# Mutational analysis of a minibinder against a Desulfomicrobium Hpt domain

The binder covers a largely helical surface of an Hpt domain-containing protein from Desulfomicrobium. Aromatic and aliphatic side chains form the middle of this surface, with charged and polar groups around them. The binder is a 69-residue miniprotein that meets it through helices 2 and 3 and adjoining loops.

Target sequence: MNKIEHENFLIWDKETMLERFLGDEHLAKEILTYFLEDLPLRIEGLKKSLNAKDMASAALHAHSVRGAAANMGADILQHLAKEMEVACNNNDVDNLNRNIKSLEEAAQDFLKEISMHEN

Starting binder sequence: DRAEREIKRAYAEYILPKLIEYFNNSDGLTKPTARIIEALIKAIREALKEGKVDAARELIKLLADFLLD

The two are predicted to dock like this:
């Protein structure tokens, strides 16, 4: 079920992202650059919060990733960050370990997808 | 004119309080997030300067999404 939903989502829905930025490719590219710099820092913060068993901080980091990913058209990343946020709120530690690896992979896939479209 | 006043009110009612809350509650948030906010604020000002009220309204909604979600 979750795997099927995961595979059906886009790594990067460029069209949706551009619509949110009103077709302004220059603005969208500028914001995207900042998001790419921000994303690994938020994931590292999330991982540190999970290692310290600080679920409130982990939920805040996951929430932040979810919102930013939605605006960037990063559907898979958005979905996984939502699952992380819910798991944090429910103290579901076993799911968190599996989901963090998936989240890191989705972030790397997003970065690769963006670099392939810069041509 | 009337739409421009509504945009300025929405900015004051929705964006400014959320910016204050964001900076008061941001512990360890990174410089790139602040740059995203600055870029959107610049784009909103440019849209209003050009009389593109509908564009400004949509950008204000986008900025709010970055601040809340």
């Amino acid at each position: 079920m979750n795997k099927i939903e995961h595979e059906n989502f886009l790594i990067w829905d460029k069209e949706t992202m551009l619509e949110r930025f009103l077709g302004d490719e220059h603005l969208a590219k500028e914001i995207l650059t900042y998001f790419l710099e921000d994303l690994p820092l938020r994931i590292e913060g999330l991982k540190k919060s999970l290692n310290a068993k600080d679920m409130a901080s982990a939920a805040l980091h996951a929430h932040s990733v979810r919102g930013a990913a939605a605006n960037m058209g990063a559907d898979i990343l958005q979905h996984l960050a939502k699952e992380m946020e819910v798991a944090c709120n429910n103290n579901d530690v076993d799911n968190l370990n599996r989901n963090i690896k998936s989240l890191e992979e989705a972030a790397q896939d997003f970065l690769k997808e963006i670099s392939m479209h810069e041509n | 004119d009337r739409a421009e006043r509504e945009i300025k009110r929405a900015y004051a009612e929705y964006i400014l309080p959320k910016l204050i809350e964001y900076f008061n509650n941001s512990d360890g948030l990174t410089k790139p997030t602040a740059r995203i906010i600055e870029a959107l604020i610049k784009a909103i000002r440019e849209a209003l300067k050009e009389g593109k009220v509908d564009a400004a309204r949509e950008l204000i909604k986008l900025l709010a999404d970055f601040l809340l979600d």

In the starting complex, the binder's T30 and T33 hydrogen-bond to target D38. Along helix 2, binder I36 and L40 lie against target I31, with I36 also reaching Y34 and F35. From helix 3, binder L59 meets target L22, L62 meets F21 and N71, and F66 meets A68 and N71.

All structures and outcomes here are computed, so experiments might show different effects on binding. Each variant is compared with the template, meaning the best design up to that point, and every mutation is in the binder.

## G28H + A39I + L62P

The triple variant G28H + A39I + L62P is predicted to stabilize the complex and becomes the template. Loop residue G28 had no lasting contact, whereas histidine rests against target L60 and forms a backbone hydrogen bond to R42. In helix 2, A39 touched only target E30, and the longer isoleucine also reaches I31 and Y34. In helix 3, proline keeps the contact of L62 with target F21 but gives up N71.

Elsewhere, binder R35 trades its salt bridge with target E37 for a hydrogen bond to Y34, binder L40 reaches target F21, and binder D65 reaches target G67. Broader nonpolar coverage is a plausible explanation, although no single mutation can be credited.

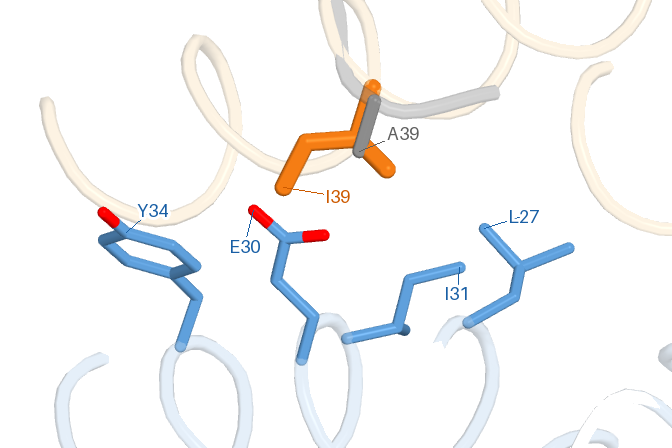
A39I is shown with target L27, E30, I31 and Y34, with the old side chain in gray, the new one in orange and the target's residues in blue. Here and below, any dashes link polar atoms that lie close in one sampled model; the text counts only contacts that most of the models share.

## A55L

A55L is predicted to be neutral, and alanine stays. In helix 3, A55 only grazes target L22, while leucine makes a fuller contact with it. However, binder T30, I39 and L40 lose their respective contacts with target L41, I31 and F21, which may cancel the local gain.

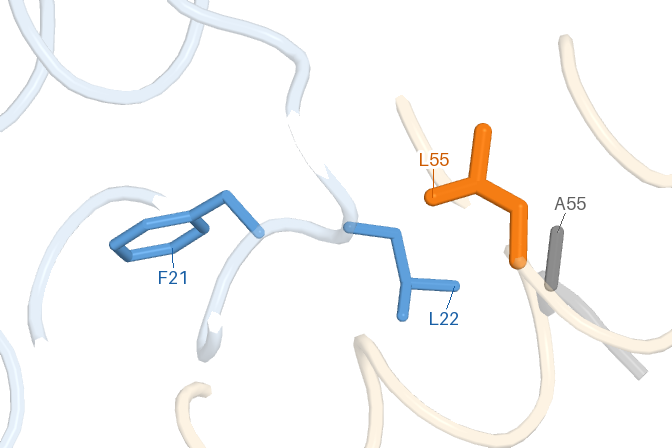
A55L is shown with target F21 and L22.

## I39V

With I39V, predicted binding is essentially unchanged, so the template keeps isoleucine. Valine touches the same target residues, E30, I31 and Y34, suggesting that the smaller branched side chain suffices here. Binder P62 gains a backbone hydrogen bond to target N71, while binder R35 loses its bond to Y34.

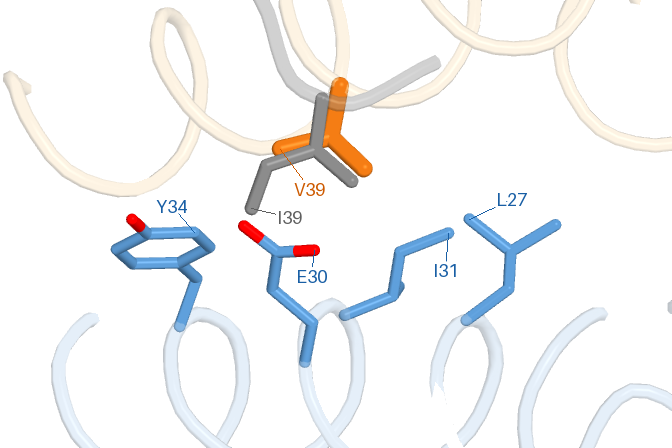
I39V is shown with target L27, E30, I31 and Y34.

## L59V

L59V is predicted to destabilize the complex severely and is discarded. L59 in helix 3 lies against L22 in a target loop, but the valine variant cannot be placed reliably, so its contacts are unknown. Valine is shorter and branches at the β-carbon, next to the backbone, which could limit its reach or disturb the helix.

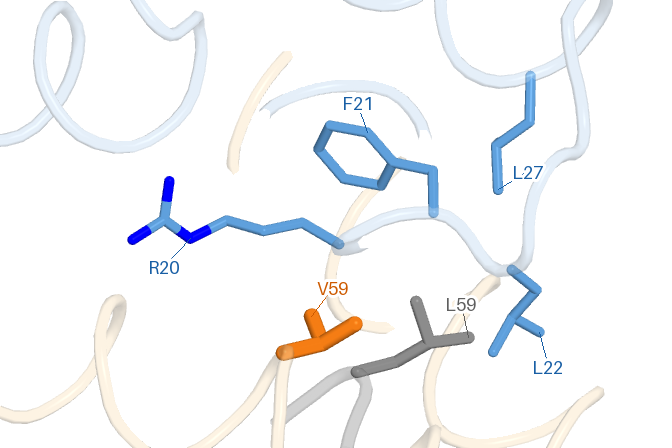
L59V is shown with target R20, F21, L22 and L27.

## R35Q + I39F + P62I

The combination R35Q + I39F + P62I greatly underperforms the template in silico and is dropped. In the template, R35 and I39 both contact target Y34, I39 also meets E30 and I31, and P62 touches F21. No dependable binding arrangement emerges for the variant. Phenylalanine might crowd the space that isoleucine and valine both fit, but the other two mutations could equally be responsible.

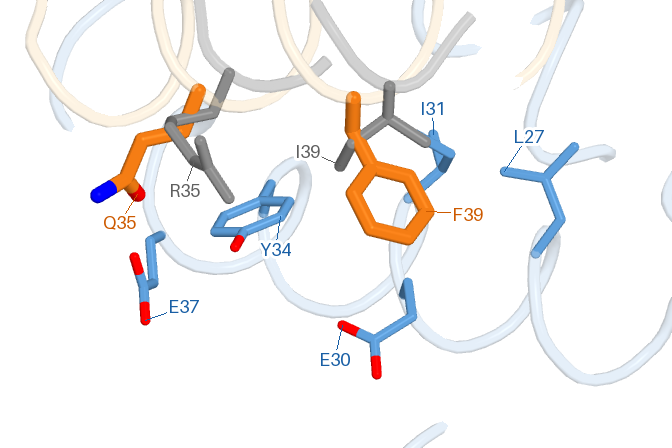
I39F and R35Q are shown with target L27, E30, I31, Y34 and E37.

## D65L

D65L improves predicted binding and is carried forward. Aspartate at this helix 3 position touched target G67. Leucine keeps that contact and adds N71, and binder P62 forms a backbone hydrogen bond to N71 as well. Covering a carboxylate without a compensating partner costs hydration energy, so removing the charge may matter as much as the added contact.

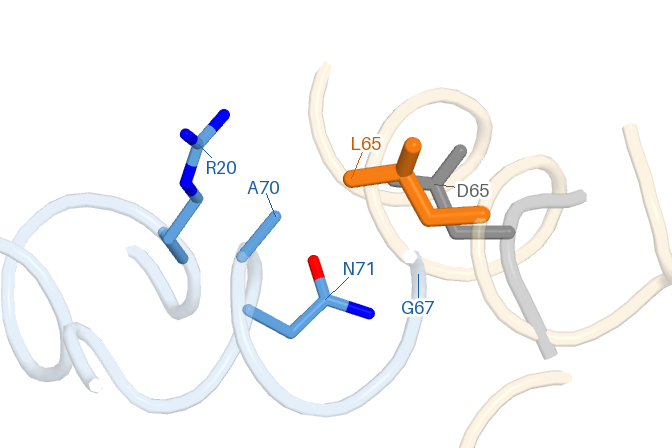
D65L is shown with target R20, G67, A70 and N71.

## R35K

Predicted binding stays about level with R35K, and the template retains arginine. Lysine still lies along target Y34 from helix 2 but does not hydrogen-bond to it as arginine did. Both residues offer a long aliphatic stem to the ring, so the hydrogen bond appears dispensable.

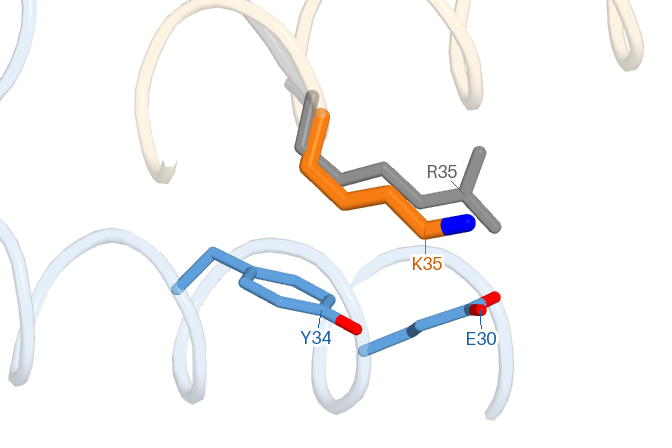
R35K is shown with target E30 and Y34.

## L59I

L59I is predicted to be strongly deleterious and is not kept. The template's leucine contacts target L22, whereas the isoleucine variant yields no trustworthy pose. Isoleucine matches leucine in size but shares valine's β-branching. The two results together suggest that shape matters at this position, either for meeting the target or for maintaining helix 3.

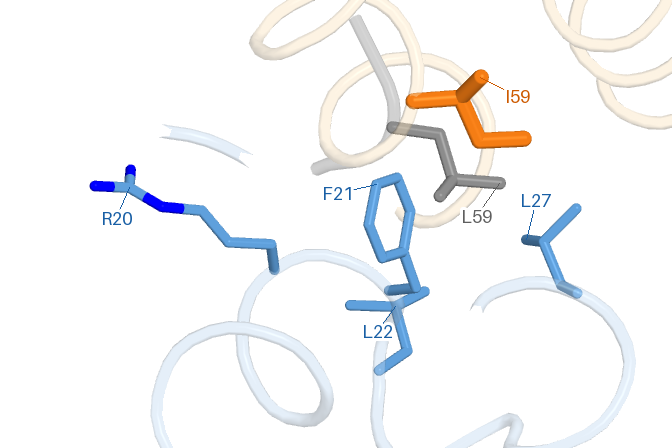
L59I, laid onto the template's pose, is shown with target R20, F21, L22 and L27.

## R35K + E46K + L68G + D69H

Together, R35K + E46K + L68G + D69H outperform the template in silico, and all four are adopted. K35 again touches target Y34 without arginine's hydrogen bond. Position 46 in helix 2 makes no persistent contact as either glutamate or lysine. In the terminal loop, G68 keeps the backbone hydrogen bond to target H63 but loses leucine's side-chain contacts with H63 and S64. H69 loses the backbone bond that D69 made to the same histidine.

Binder L59 gains target F21, while binder H28 and T33 lose their hydrogen bonds to target R42. These changes, mostly losses, do not explain the improvement. Removing two acidic residues might suit a surface bearing target E30, E37 and D38, but that possibility is not tested separately.

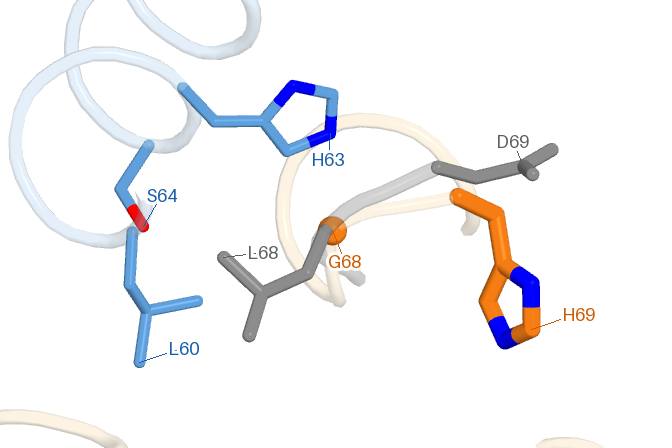
L68G and D69H are shown with target L60, H63 and S64.

## G68H

G68H has a roughly neutral predicted effect, leaving glycine in place. Glycine bonds to target H63 through its backbone. Histidine loses that bond, instead touching H63 and S64 and hydrogen-bonding to S64. This terminal position seems to accommodate either arrangement.

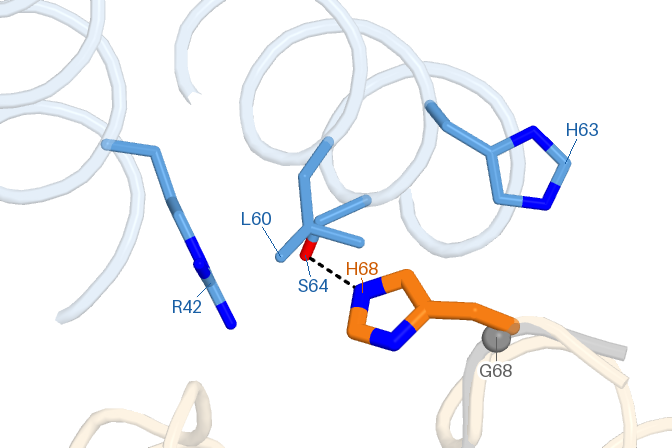
G68H is shown with target R42, L60, H63 and S64.

## F66L

F66L reduces predicted binding and is set aside. From helix 3, the phenylalanine ring spans target I31, A68 and N71, whereas leucine reaches only A68. Binder T30, L59 and L65 also lose close contact with target D38, F21 and G67, respectively. Binder H28 and T33 regain their hydrogen bonds to target R42, and L65 reaches R20, but these gains do not compensate. Leucine probably fills the site less completely than the ring.

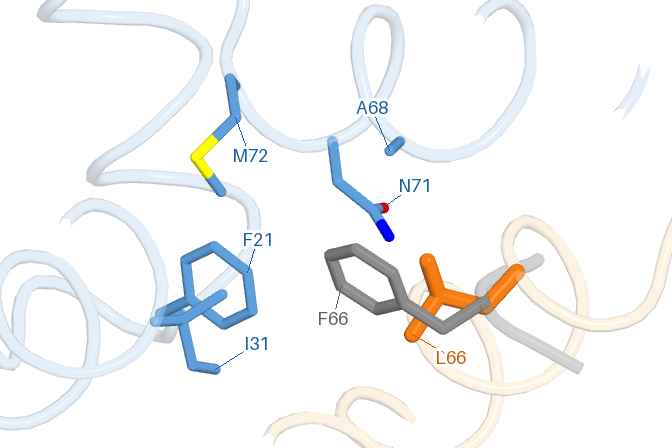
F66L is shown with target F21, I31, A68, N71 and M72.

## H28F

H28F is predicted to destabilize the complex, so histidine remains. Phenylalanine keeps the loop's contact with target L60 and extends to H61. Nearby, binder T30 no longer nestles against target D38 and R42, although binder T33 recovers a hydrogen bond to R42. The larger, nonpolar ring may shift the loop at the expense of its neighbor's fit.

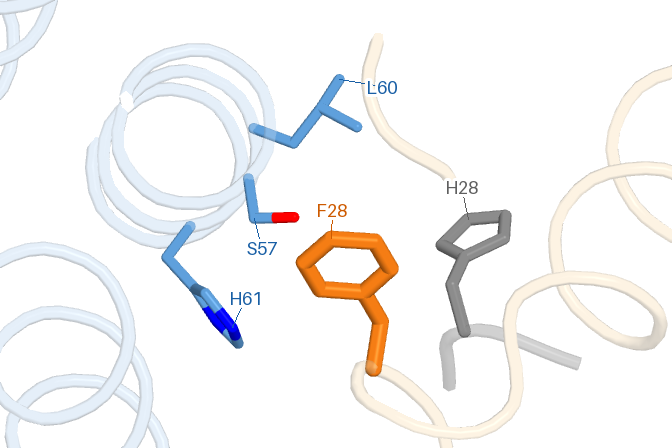
H28F is shown with target S57, L60 and H61.

## F66Y

F66Y underperforms in silico and is also left behind. Tyrosine retains phenylalanine's contacts with target A68 and N71 but loses I31, and binder T30 again fits less closely against target D38. The added hydroxyl may be hard to accommodate among nonpolar groups. Both replacements of F66 lose target I31, suggesting that this contact is part of what favors phenylalanine.

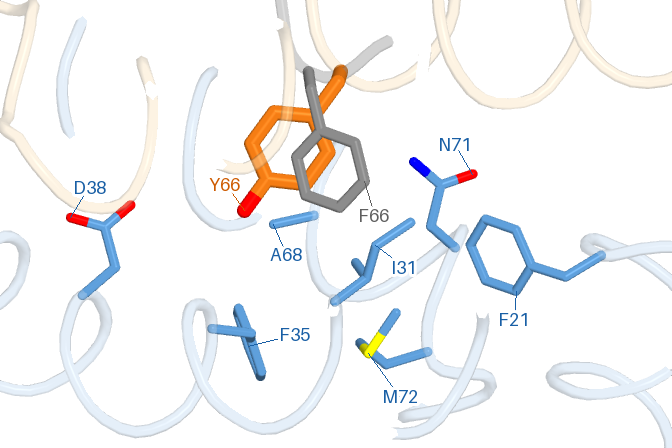
F66Y is shown with target F21, I31, F35, D38, A68, N71 and M72.

## L65S

L65S leaves predicted binding about the same, and leucine is retained. Serine replaces leucine's close contacts with target G67 and N71 with a hydrogen bond to N71. Binder P62 loses its backbone bond to that asparagine, while binder L59 gains target L27. That a small polar residue serves comparably supports the inference that D65L helped partly by removing a charge.

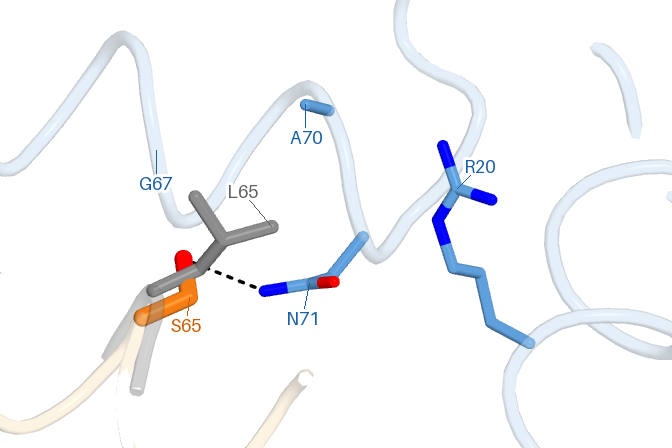
L65S is shown with target R20, G67, A70 and N71.

## L65F

L65F is predicted to be deleterious and is not adopted. Phenylalanine touches target G67 but loses leucine's contact with N71. Binder P62 also loses its bond to N71, and binder F66 parts from target I31, although the hydrogen bonds from binder H28 and T33 to target R42 return. Since leucine and serine are both tolerated, the ring may be too bulky to let helix 3 sit closely.

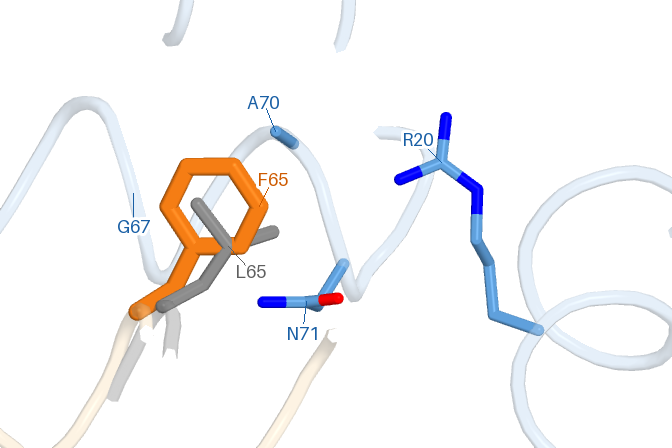
L65F is shown with target R20, G67, A70 and N71.

## L40K

Predicted binding is sharply reduced by L40K, which is discarded. L40 in helix 2 sits against target F21 and I31, and the lysine variant has no reliably modelled position on the target. Burying a charge among these hydrophobic side chains is a likely cause.

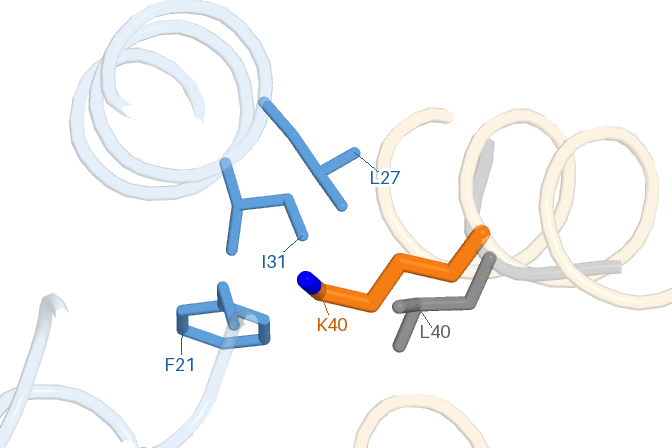
L40K, laid onto the template's pose, is shown with target F21, L27 and I31.

## T33V

For T33V the predicted effect is neutral, and the template keeps threonine. At this helix 2 position, threonine hydrogen-bonds to target D38. Valine has a similar shape but no hydroxyl, and simply rests against the aspartate. Filling the space appears sufficient, perhaps because binder T30 also offers D38 a polar partner.

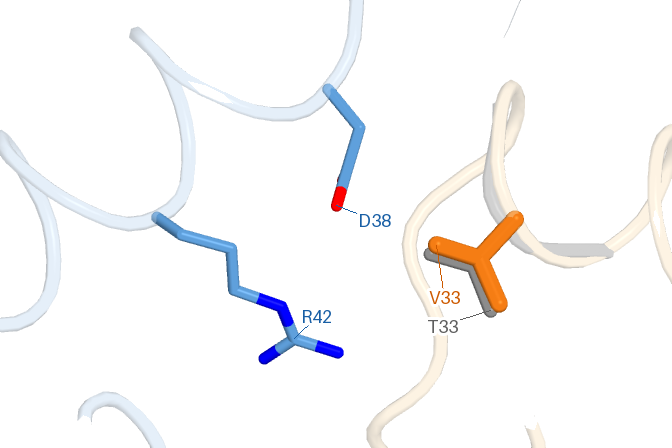
T33V is shown with target D38 and R42.

## P17A

P17A is predicted to be beneficial and enters the template. Neither residue makes a lasting target contact from helix 1, and the only interface change is that binder L65 loses target G67, so contacts do not account for the gain. Alanine restores a backbone amide hydrogen that proline lacks and may support a more regular helix.

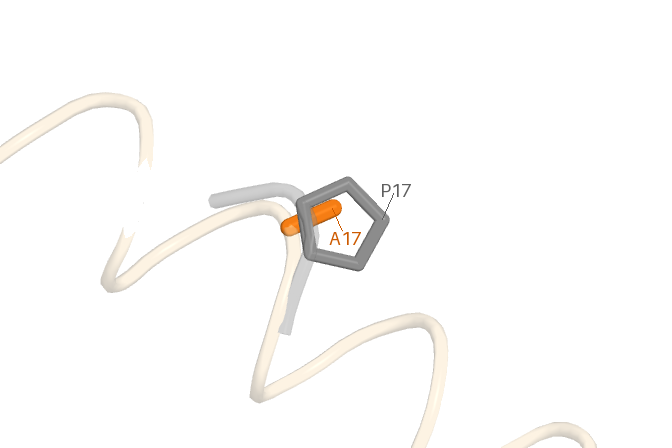
P17A is shown with no target residue close enough to be drawn.

## The final design

The best design overall carries P17A + G28H + R35K + A39I + E46K + L62P + D65L + L68G + D69H. It greatly outperforms the starting binder in silico, and its interface is predicted with confidence.

Final binder sequence: DRAEREIKRAYAEYILAKLIEYFNNSDHLTKPTAKIIEILIKAIRKALKEGKVDAARELIKPLALFLGH

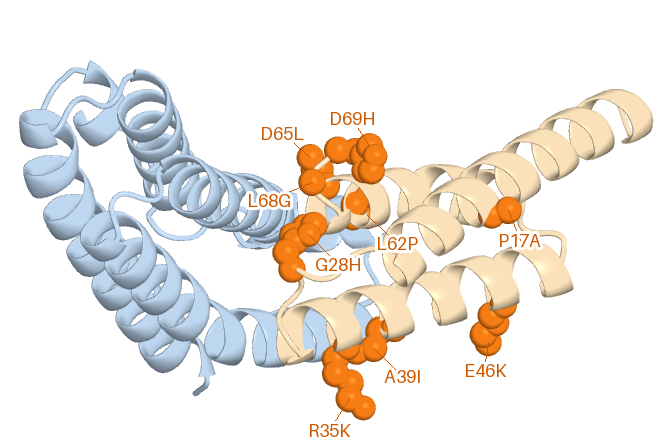
The final complex is shown with the target in pale blue, the binder in pale orange and the side chains that differ from the start as orange spheres.

## What the predictions favor

The predictions favor a closely fitted hydrophobic center over target F21, L22 and I31. The binder supplies it with leucine at 40, leucine at 59 and phenylalanine at 66, supported by I36 and P62, whose individual contributions are not isolated. Position 39 accepts isoleucine or valine against target Y34.

Around this center, the predictions favor histidine over phenylalanine at binder position 28, beside target L60, and a small or medium uncharged residue at 65, beside target N71. Binder T30 hydrogen-bonds to target D38 in both the starting and final designs but is never varied. Position 33 tolerates threonine or valine, 35 arginine or lysine, and 68 glycine or histidine. Away from the interface, alanine is preferred to proline at 17.

The mutations to avoid, on these predictions, are lysine at 40, β-branched residues at 59, leucine or tyrosine at 66, and a bulky ring or a return to aspartate at 65. Extra peripheral hydrogen bonds, such as those to target R42, do not appear to make up for a poorer fit at the center.